Editing a minibinder against a SoxY domain protein

The target is an Ig-like SoxY domain-containing protein from Betaproteobacteria.

Target sequence: MKRRSFLAATGAALAGASLPASAQRFQPAQDITPLIEKITGGKKPEDGGIKIDLPAIAENGNSVPMGIQVESPMTEADHVAAIHILAERNPRPQIAVFHFSPASGRAQVDTRVRLAGTQKVTVIASLSGGRFRMARVDVLVTSAACLDEATLAT

Starting binder: GEEDFFYILVEEGGNIYLLLVPRDDKEKRAYKEEPFPDNPTAYVFKNKEALKKKLVEVLKEYPEGKIISDPDLPGAFSFSEEELKEIKKKQ

The predicted pose of the binder on its target:
Amino acid sequence: MKRRSFLAATGAALAGASLPASAQRFQPAQDITPLIEKITGGKKPEDGGIKIDLPAIAENGNSVPMGIQVESPMTEADHVAAIHILAERNPRPQIAVFHFSPASGRAQVDTRVRLAGTQKVTVIASLSGGRFRMARVDVLVTSAACLDEATLAT
Amino acid sequence: GEEDFFYILVEEGGNIYLLLVPRDDKEKRAYKEEPFPDNPTAYVFKNKEALKKKLVEVLKEYPEGKIISDPDLPGAFSFSEEELKEIKKKQ
């Protein structure tokens, strides 16, 4: 959005084409594999144990409610240390990091995120003991430019 | 650098959050429009007592770090002057 000049070199080349709305729903995303590997130290995350509450359709990408719960006893020996939220089409794909400890009580977040467009949102939970879990969810983000022709008269 | 952040305390959904808010004036203003700023980094606590323990560590490392209040941010709160004095004493 604003405040970050990170995106200048790559996104401009892709924005030059005028595409149908259906062809643009999955605009080229950054490859987040290196970011995932940095978070996990190269370990393969386990599936399961993460519940993501994110609407399948977000009409306002500037403020999308998102809930995350990770299964954990939250003890010293076995707890969630961090929850990372990644949005591959945002200018900065790492859009949130929540740090946990047993002092957190439970591994749950209720937050709002900004999504630059229709994309896959990835959640990574970093666990004690060097373990990781991952889950993904698709979200369709609409915009004024994607509205019916009657609304485009403005 | 620690001088790059302000700290905001938020109570939301049964959780307590210690938000790290960038000191950049433009980005600081943008972050005040949401309960959580764009691209937040936060520490999550079950209650205010757990948060106070973390604040002792933070203020020891960054004595000039500022905890700010934002009355327009839902759930934002501050400690009383007496509570802050007690937290700083434990440094």

Every structure and binding change here is computed by a model, and none is measured.

Round 1. Binder Y17 rests against target F98, while binder F45 and A50 graze target A103. Do Y17I, F45I and A50L hurt predicted binding?

Result: Yes, badly, and the model cannot place the binder reliably. Losing the Y17 ring beside F98 may matter, but the edits cannot be separated.

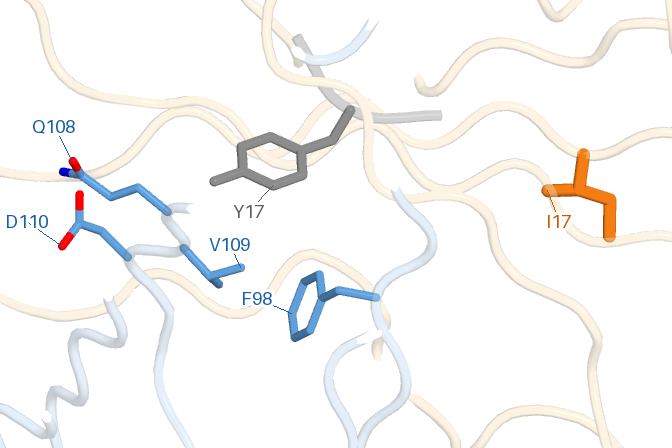
Y17I near target F98 and Q108 to D110, with the old side chain gray, the new one orange and the target blue. The close-ups each come from a single predicted structure, whose polar contacts are dashed; the text follows the consensus of the predictions, so the two can differ.

Round 2. The backbone of binder G13 hydrogen-bonds to target R106, A30 has no lasting contact, and V44 sits against target F98, F100 and S104. Do G13W, A30Y and V44S impair modelled binding?

Result: Yes, severely, with no dependable pose. A small, polar serine probably covers the two phenylalanines poorly.

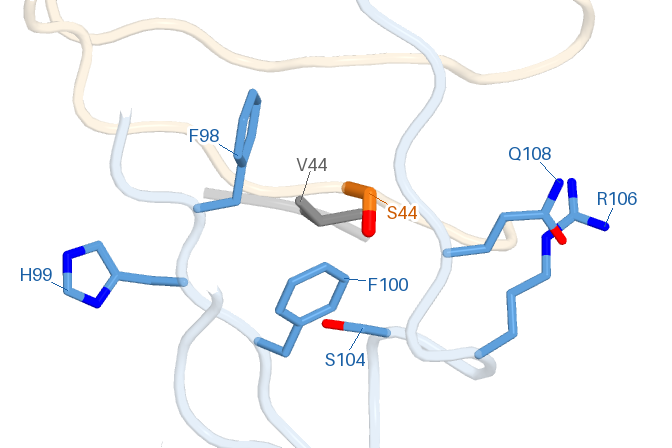
V44S among target F98, F100 and S104.

Round 3. Binder A42 pairs its backbone with target V97 and H99, F45 brushes target A103 and S104, and E27 is free of the target. Does predicted binding rise after E27L, A42G and F45D?

Result: No, it plunges, and no clear complex forms. Glycine may loosen the pairing strand, and aspartate replaces a hydrophobic ring with a charge. The starting binder remains the working design.

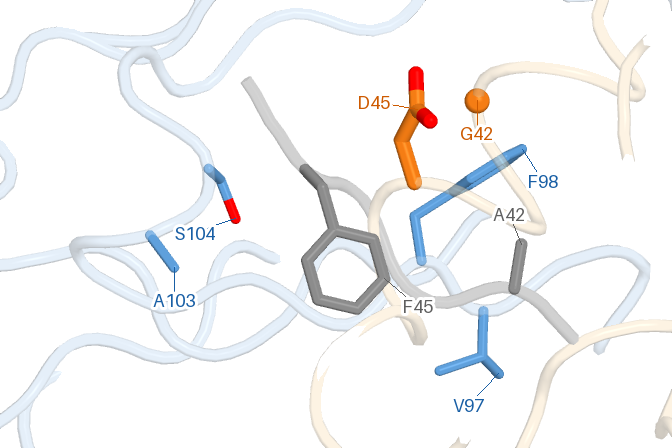
A42G and F45D beside target V97, F98, A103 and S104.

Round 4. Binder F36 skims target F98 and D110 to R112, V44 meets the phenylalanine pair, and E27 makes no regular contact. Are E27N, F36L and V44I expected to hurt binding?

Result: Yes, it suffers. The pose moves, and binder I44 and Y17 both reach target V109, while L36 only grazes target T111. The added contacts do not explain the decline.

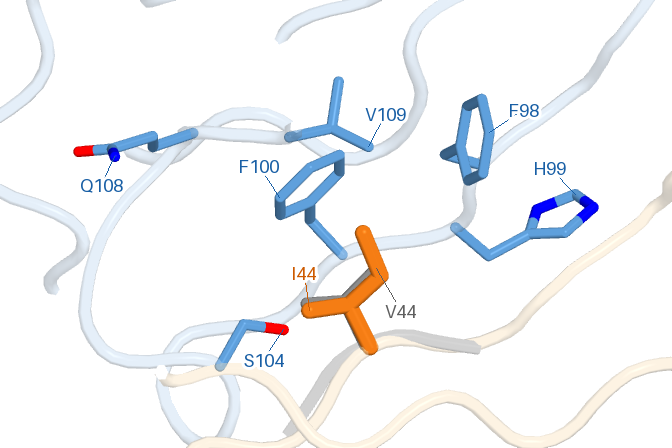
V44I near target F98, F100 and V109.

Round 5. Binder F6, E33 and P37 have no sustained contact with the target. Do F6W, E33F and P37L impair predicted binding?

Result: No, they improve it, and this becomes the working design. The binder shifts and L37 settles against target R112, V113 and R114. Leucine plausibly suits the valine and the arginines' hydrocarbon stems, although W6 and F33, still out of contact, could help indirectly.

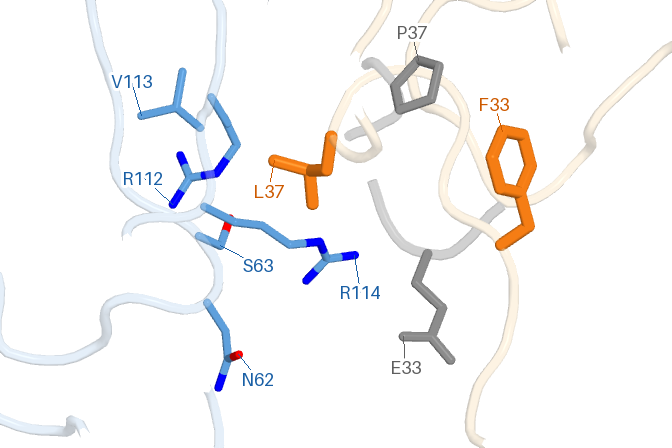
P37L and E33F with target N62, S63 and R112 to R114.

Round 6. Binder N15 hydrogen-bonds to the backbone of target Q108, E34 grazes target R114, and F45 grazes target A103 and S104. Does computed binding rise after N15Q, E34Q and F45Y?

Result: No, it falls. In a shifted pose, Q15 adds a bond to the backbone of target R106, and binder E12 and Y17 reach target D110. These gains leave the loss unexplained.

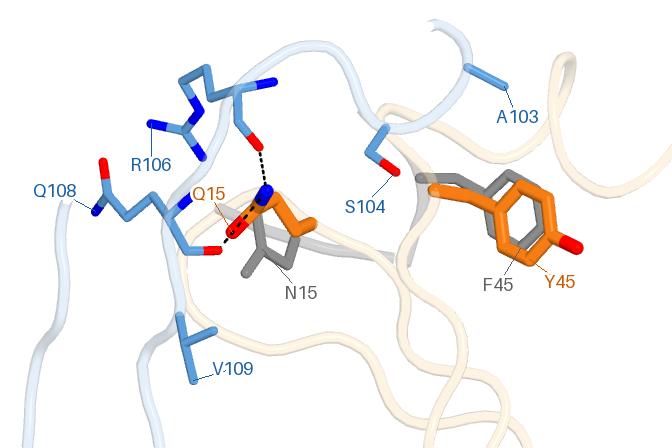
N15Q and F45Y near target A103, S104, R106 and Q108.

Round 7. Binder L37 spans target R112 to R114, and F45 and A50 lightly touch target A103. Do L37V, F45I and A50L hurt predicted binding?

Result: Yes, greatly. V37 reaches only R114, and as the pose changes, binder K46 loses its backbone bond to A103 and its contact with target G105. Valine may be too short, though F45I and A50L also featured in the first round's loss.

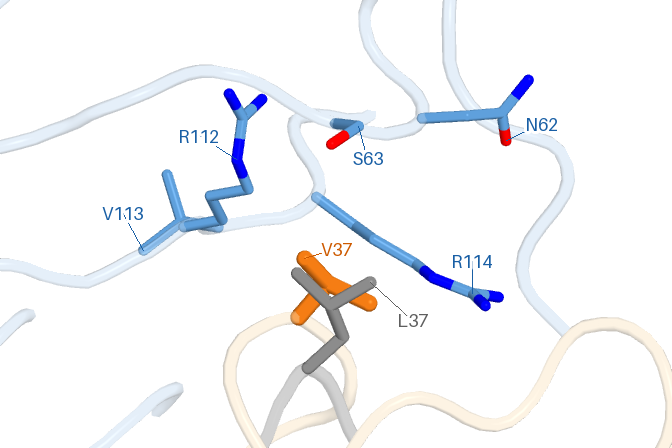
L37V beside target R112, V113 and R114.

Round 8. Binder L37 lies along target R112 to R114, N39 against target I95, and V44 against target F98 and F100. Do L37D, N39F and V44S impair modelled binding?

Result: Yes, drastically, and the placement is uncertain. Two hydrophobic contact residues turn polar together, which likely contributes.

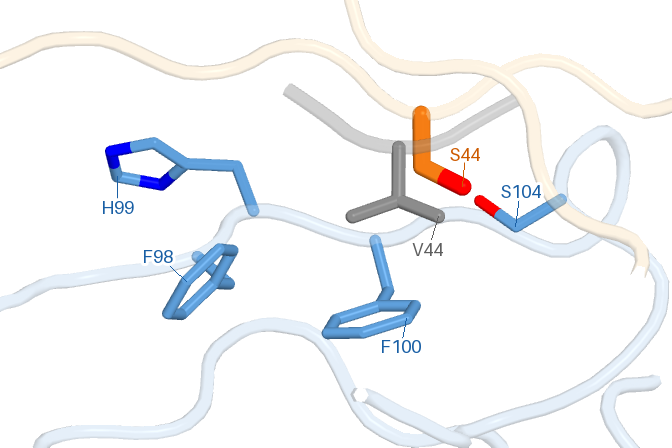
V44S with target F98, H99, F100 and S104.

Round 9. Binder F36 leans on target T111, L37 on target R112 to R114, and N39 on target I95. Does predicted binding rise after F36N, L37E and N39I?

Result: No, it drops. I39 finds target Q94, A96 and V97 in an altered pose, but N36 and E37 lose contact. Glutamate forms no salt bridge despite the nearby arginines, suggesting that this spot rewards packing over charge.

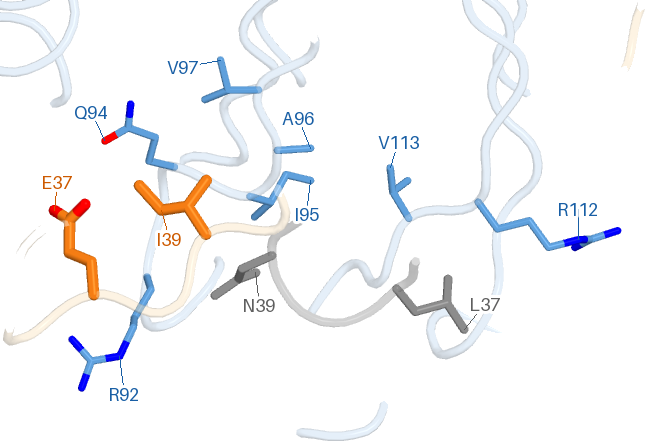
N39I and L37E near target Q94 to V97, R112 and V113.

Round 10. Binder F5, E11 and S78 make no persistent target contact. Do F5V, E11I and S78T hurt predicted binding?

Result: No, they help greatly, giving a new working design. None of the new side chains holds a target contact, but the pose changes. Binder W6 now meets target A103 and S104, and binder A30 meets target Q108, while binder G13, N15 and Y17 let go of target R106, Q108 and F98. The edits may change how the binder presents its surface, but no single one can be credited.

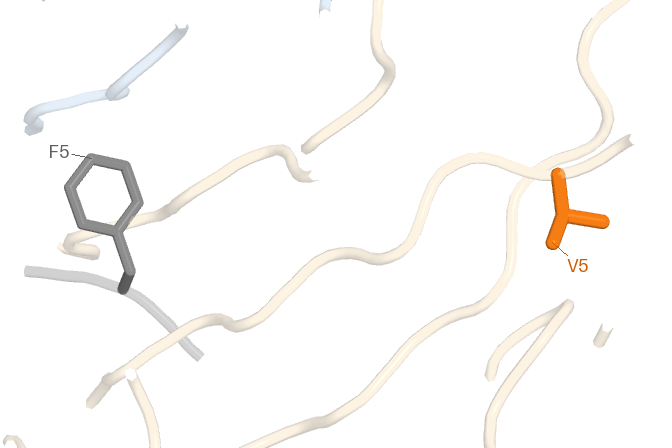
F5V, with no target residue close enough to draw.

Round 11. Binder F33 now nestles against target F98 and V109, with backbone bonds to target D110 and T111. F36 grazes T111 and R112, and N39 bonds to the backbone of target Q94. Do F33L, F36Y and N39S impair computed binding?

Result: Yes, sharply. L33 keeps only F98, Y36 loses contact, and S39 drops the Q94 bond. Binder Y31 moves from target S104 toward F98. The F33 ring may help hold this loop in register.

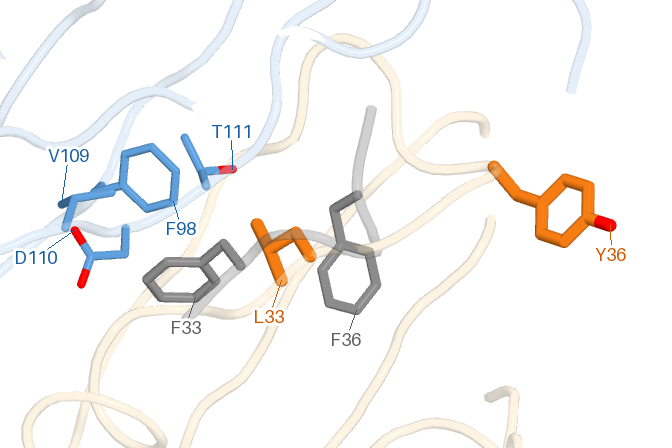
F33L and F36Y near target F98 and V109 to T111.

Round 12. Binder Y31 covers target F100 and S104 and pairs its backbone with target Q108 and D110. F36 skims target T111 and R112, and T41 skims target V97 and H99. Does predicted binding rise after Y31H, F36M and T41L?

Result: No, it falls steeply, leaving no trustworthy pose. Histidine is smaller and more polar, and may fail to fill the tyrosine's site.

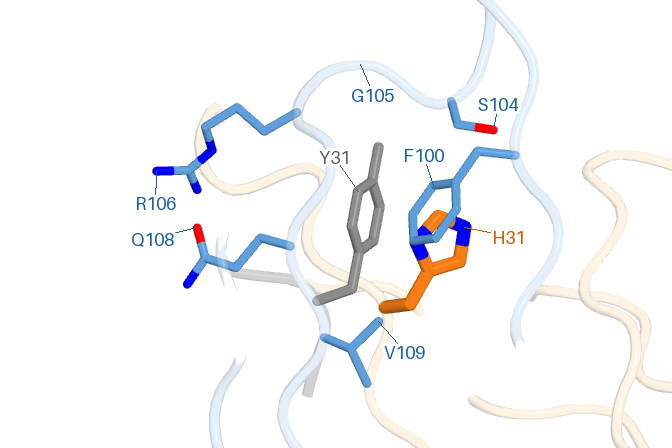
Y31H among target F100, S104 and Q108.

Round 13. Binder R29 brushes target R106, F33 contacts target F98 and V109, and D38 forms a salt bridge with target R114. Are R29M, F33Y and D38E expected to hurt binding?

Result: Yes, heavily. M29 reaches target S104 and E38 keeps the salt bridge, but Y33 loses V109, and binder A30 slips off target V109 and D110. Like leucine, tyrosine may fit this hydrophobic site less well than phenylalanine.

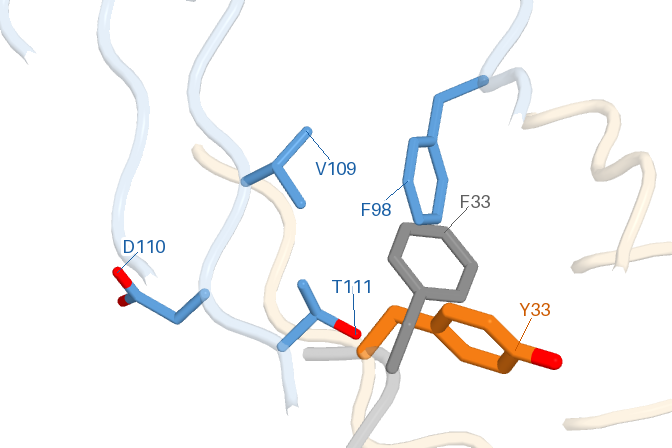
F33Y beside target F98 and V109 to T111.

Round 14. Binder D38 pairs with target R114, P40 sits on target A96, and Y43 lies against target H99. Do D38F, P40Y and Y43W impair modelled binding?

Result: Yes, by a wide margin. F38 reaches target L147, Y40 reaches target F98 and T111, and W43 keeps H99. However, position 38 loses its salt bridge, and binder A30 and Y31 lose contacts. The extra bulk may displace their loop.

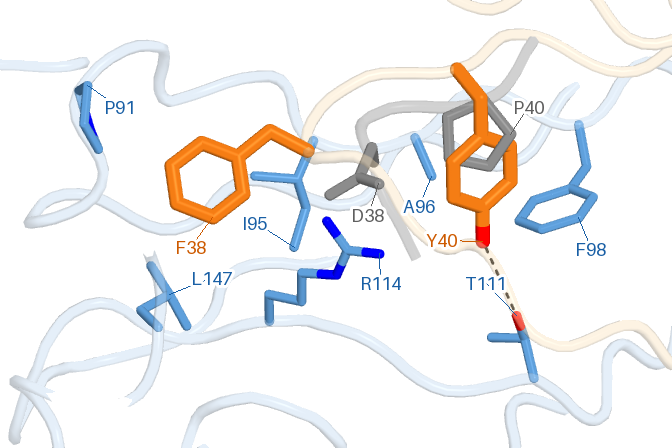
P40Y and D38F near target A96, F98, T111, R114 and L147.

Round 15. Binder A30 tucks against target Q108 to D110, D38 bridges to target R114, and Y43 contacts target H99. Does predicted binding rise after A30V, D38Q and Y43Q?

Result: No, it sinks a long way, with no reliable pose. Valine may crowd a tight site, while the glutamines remove a charge and a ring.

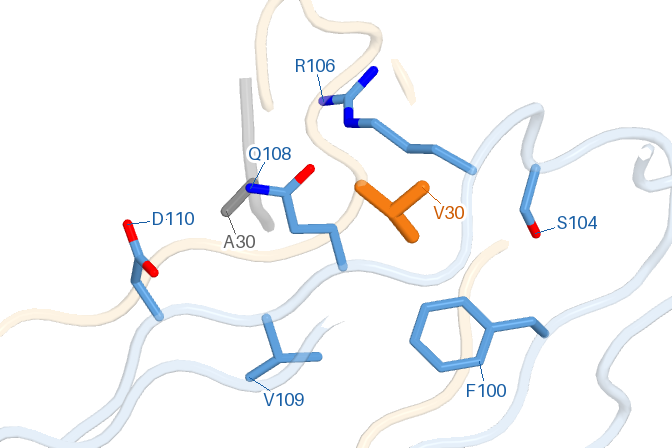
A30V near target Q108, V109 and D110.

Round 16. Binder A30 and Y31 lie along target Q108 to D110, and P40 rests on target A96. Do A30N, Y31H and P40L hurt predicted binding?

Result: Yes, very much. L40 adds contacts with target I95 and F98, but N30 keeps only Q108, H31 merely grazes D110, and binder K32 loses its salt bridge to D110. Weakening this loop probably outweighs the gains.

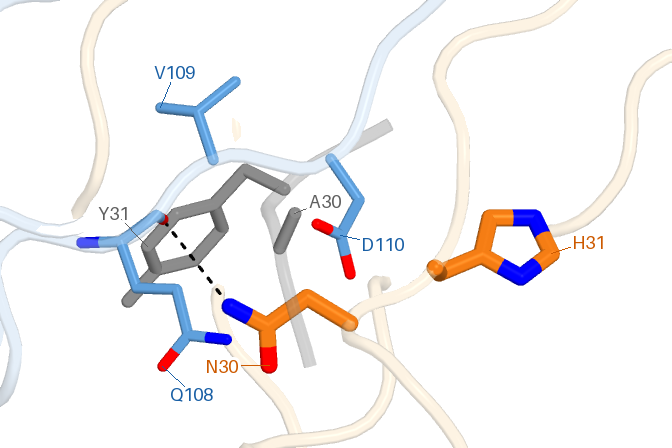
Y31H and A30N beside target Q108, V109 and D110.

The best design comes from round 10 and carries F5V, F6W, E11I, E33F, P37L and S78T. It is predicted to bind far better than the start, with a confidently modelled interface.

Final binder: GEEDVWYILVIEGGNIYLLLVPRDDKEKRAYKFEPFLDNPTAYVFKNKEALKKKLVEVLKEYPEGKIISDPDLPGAFTFSEEELKEIKKKQ

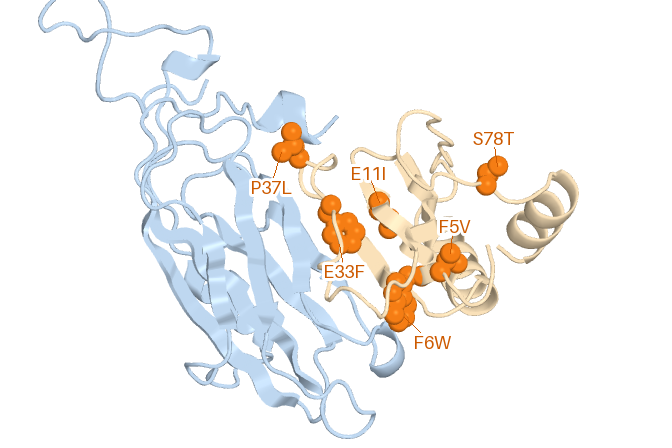
The final complex, with the target pale blue, the binder pale orange and the changed side chains as orange spheres.

The predictions favor a binder that pairs its backbone with two target strands: binder P40, A42 and V44 along target V97 to H99, and binder Y31 and F33 along target Q108 to D110. Between them, target F98, F100 and V109 appear to want hydrophobic cover, supplied by tyrosine at binder position 31, phenylalanine at 33 and valine at 44. Around that center, the favored design has a small alanine at 30, leucine at 37 against target R112 to R114, and W6 against target A103 and S104. Binder K32 and D38 complement the charges of target D110 and R114.

The predictions argue against short or acidic residues at binder position 37, serine at 44, histidine at 31, extra bulk at 30 or 40, and replacing F33 or F45. Because edits always came in groups, each preference is an inference. Added contacts alone are a poor guide, and positions away from the interface deserve attention, since they delivered the largest predicted gain.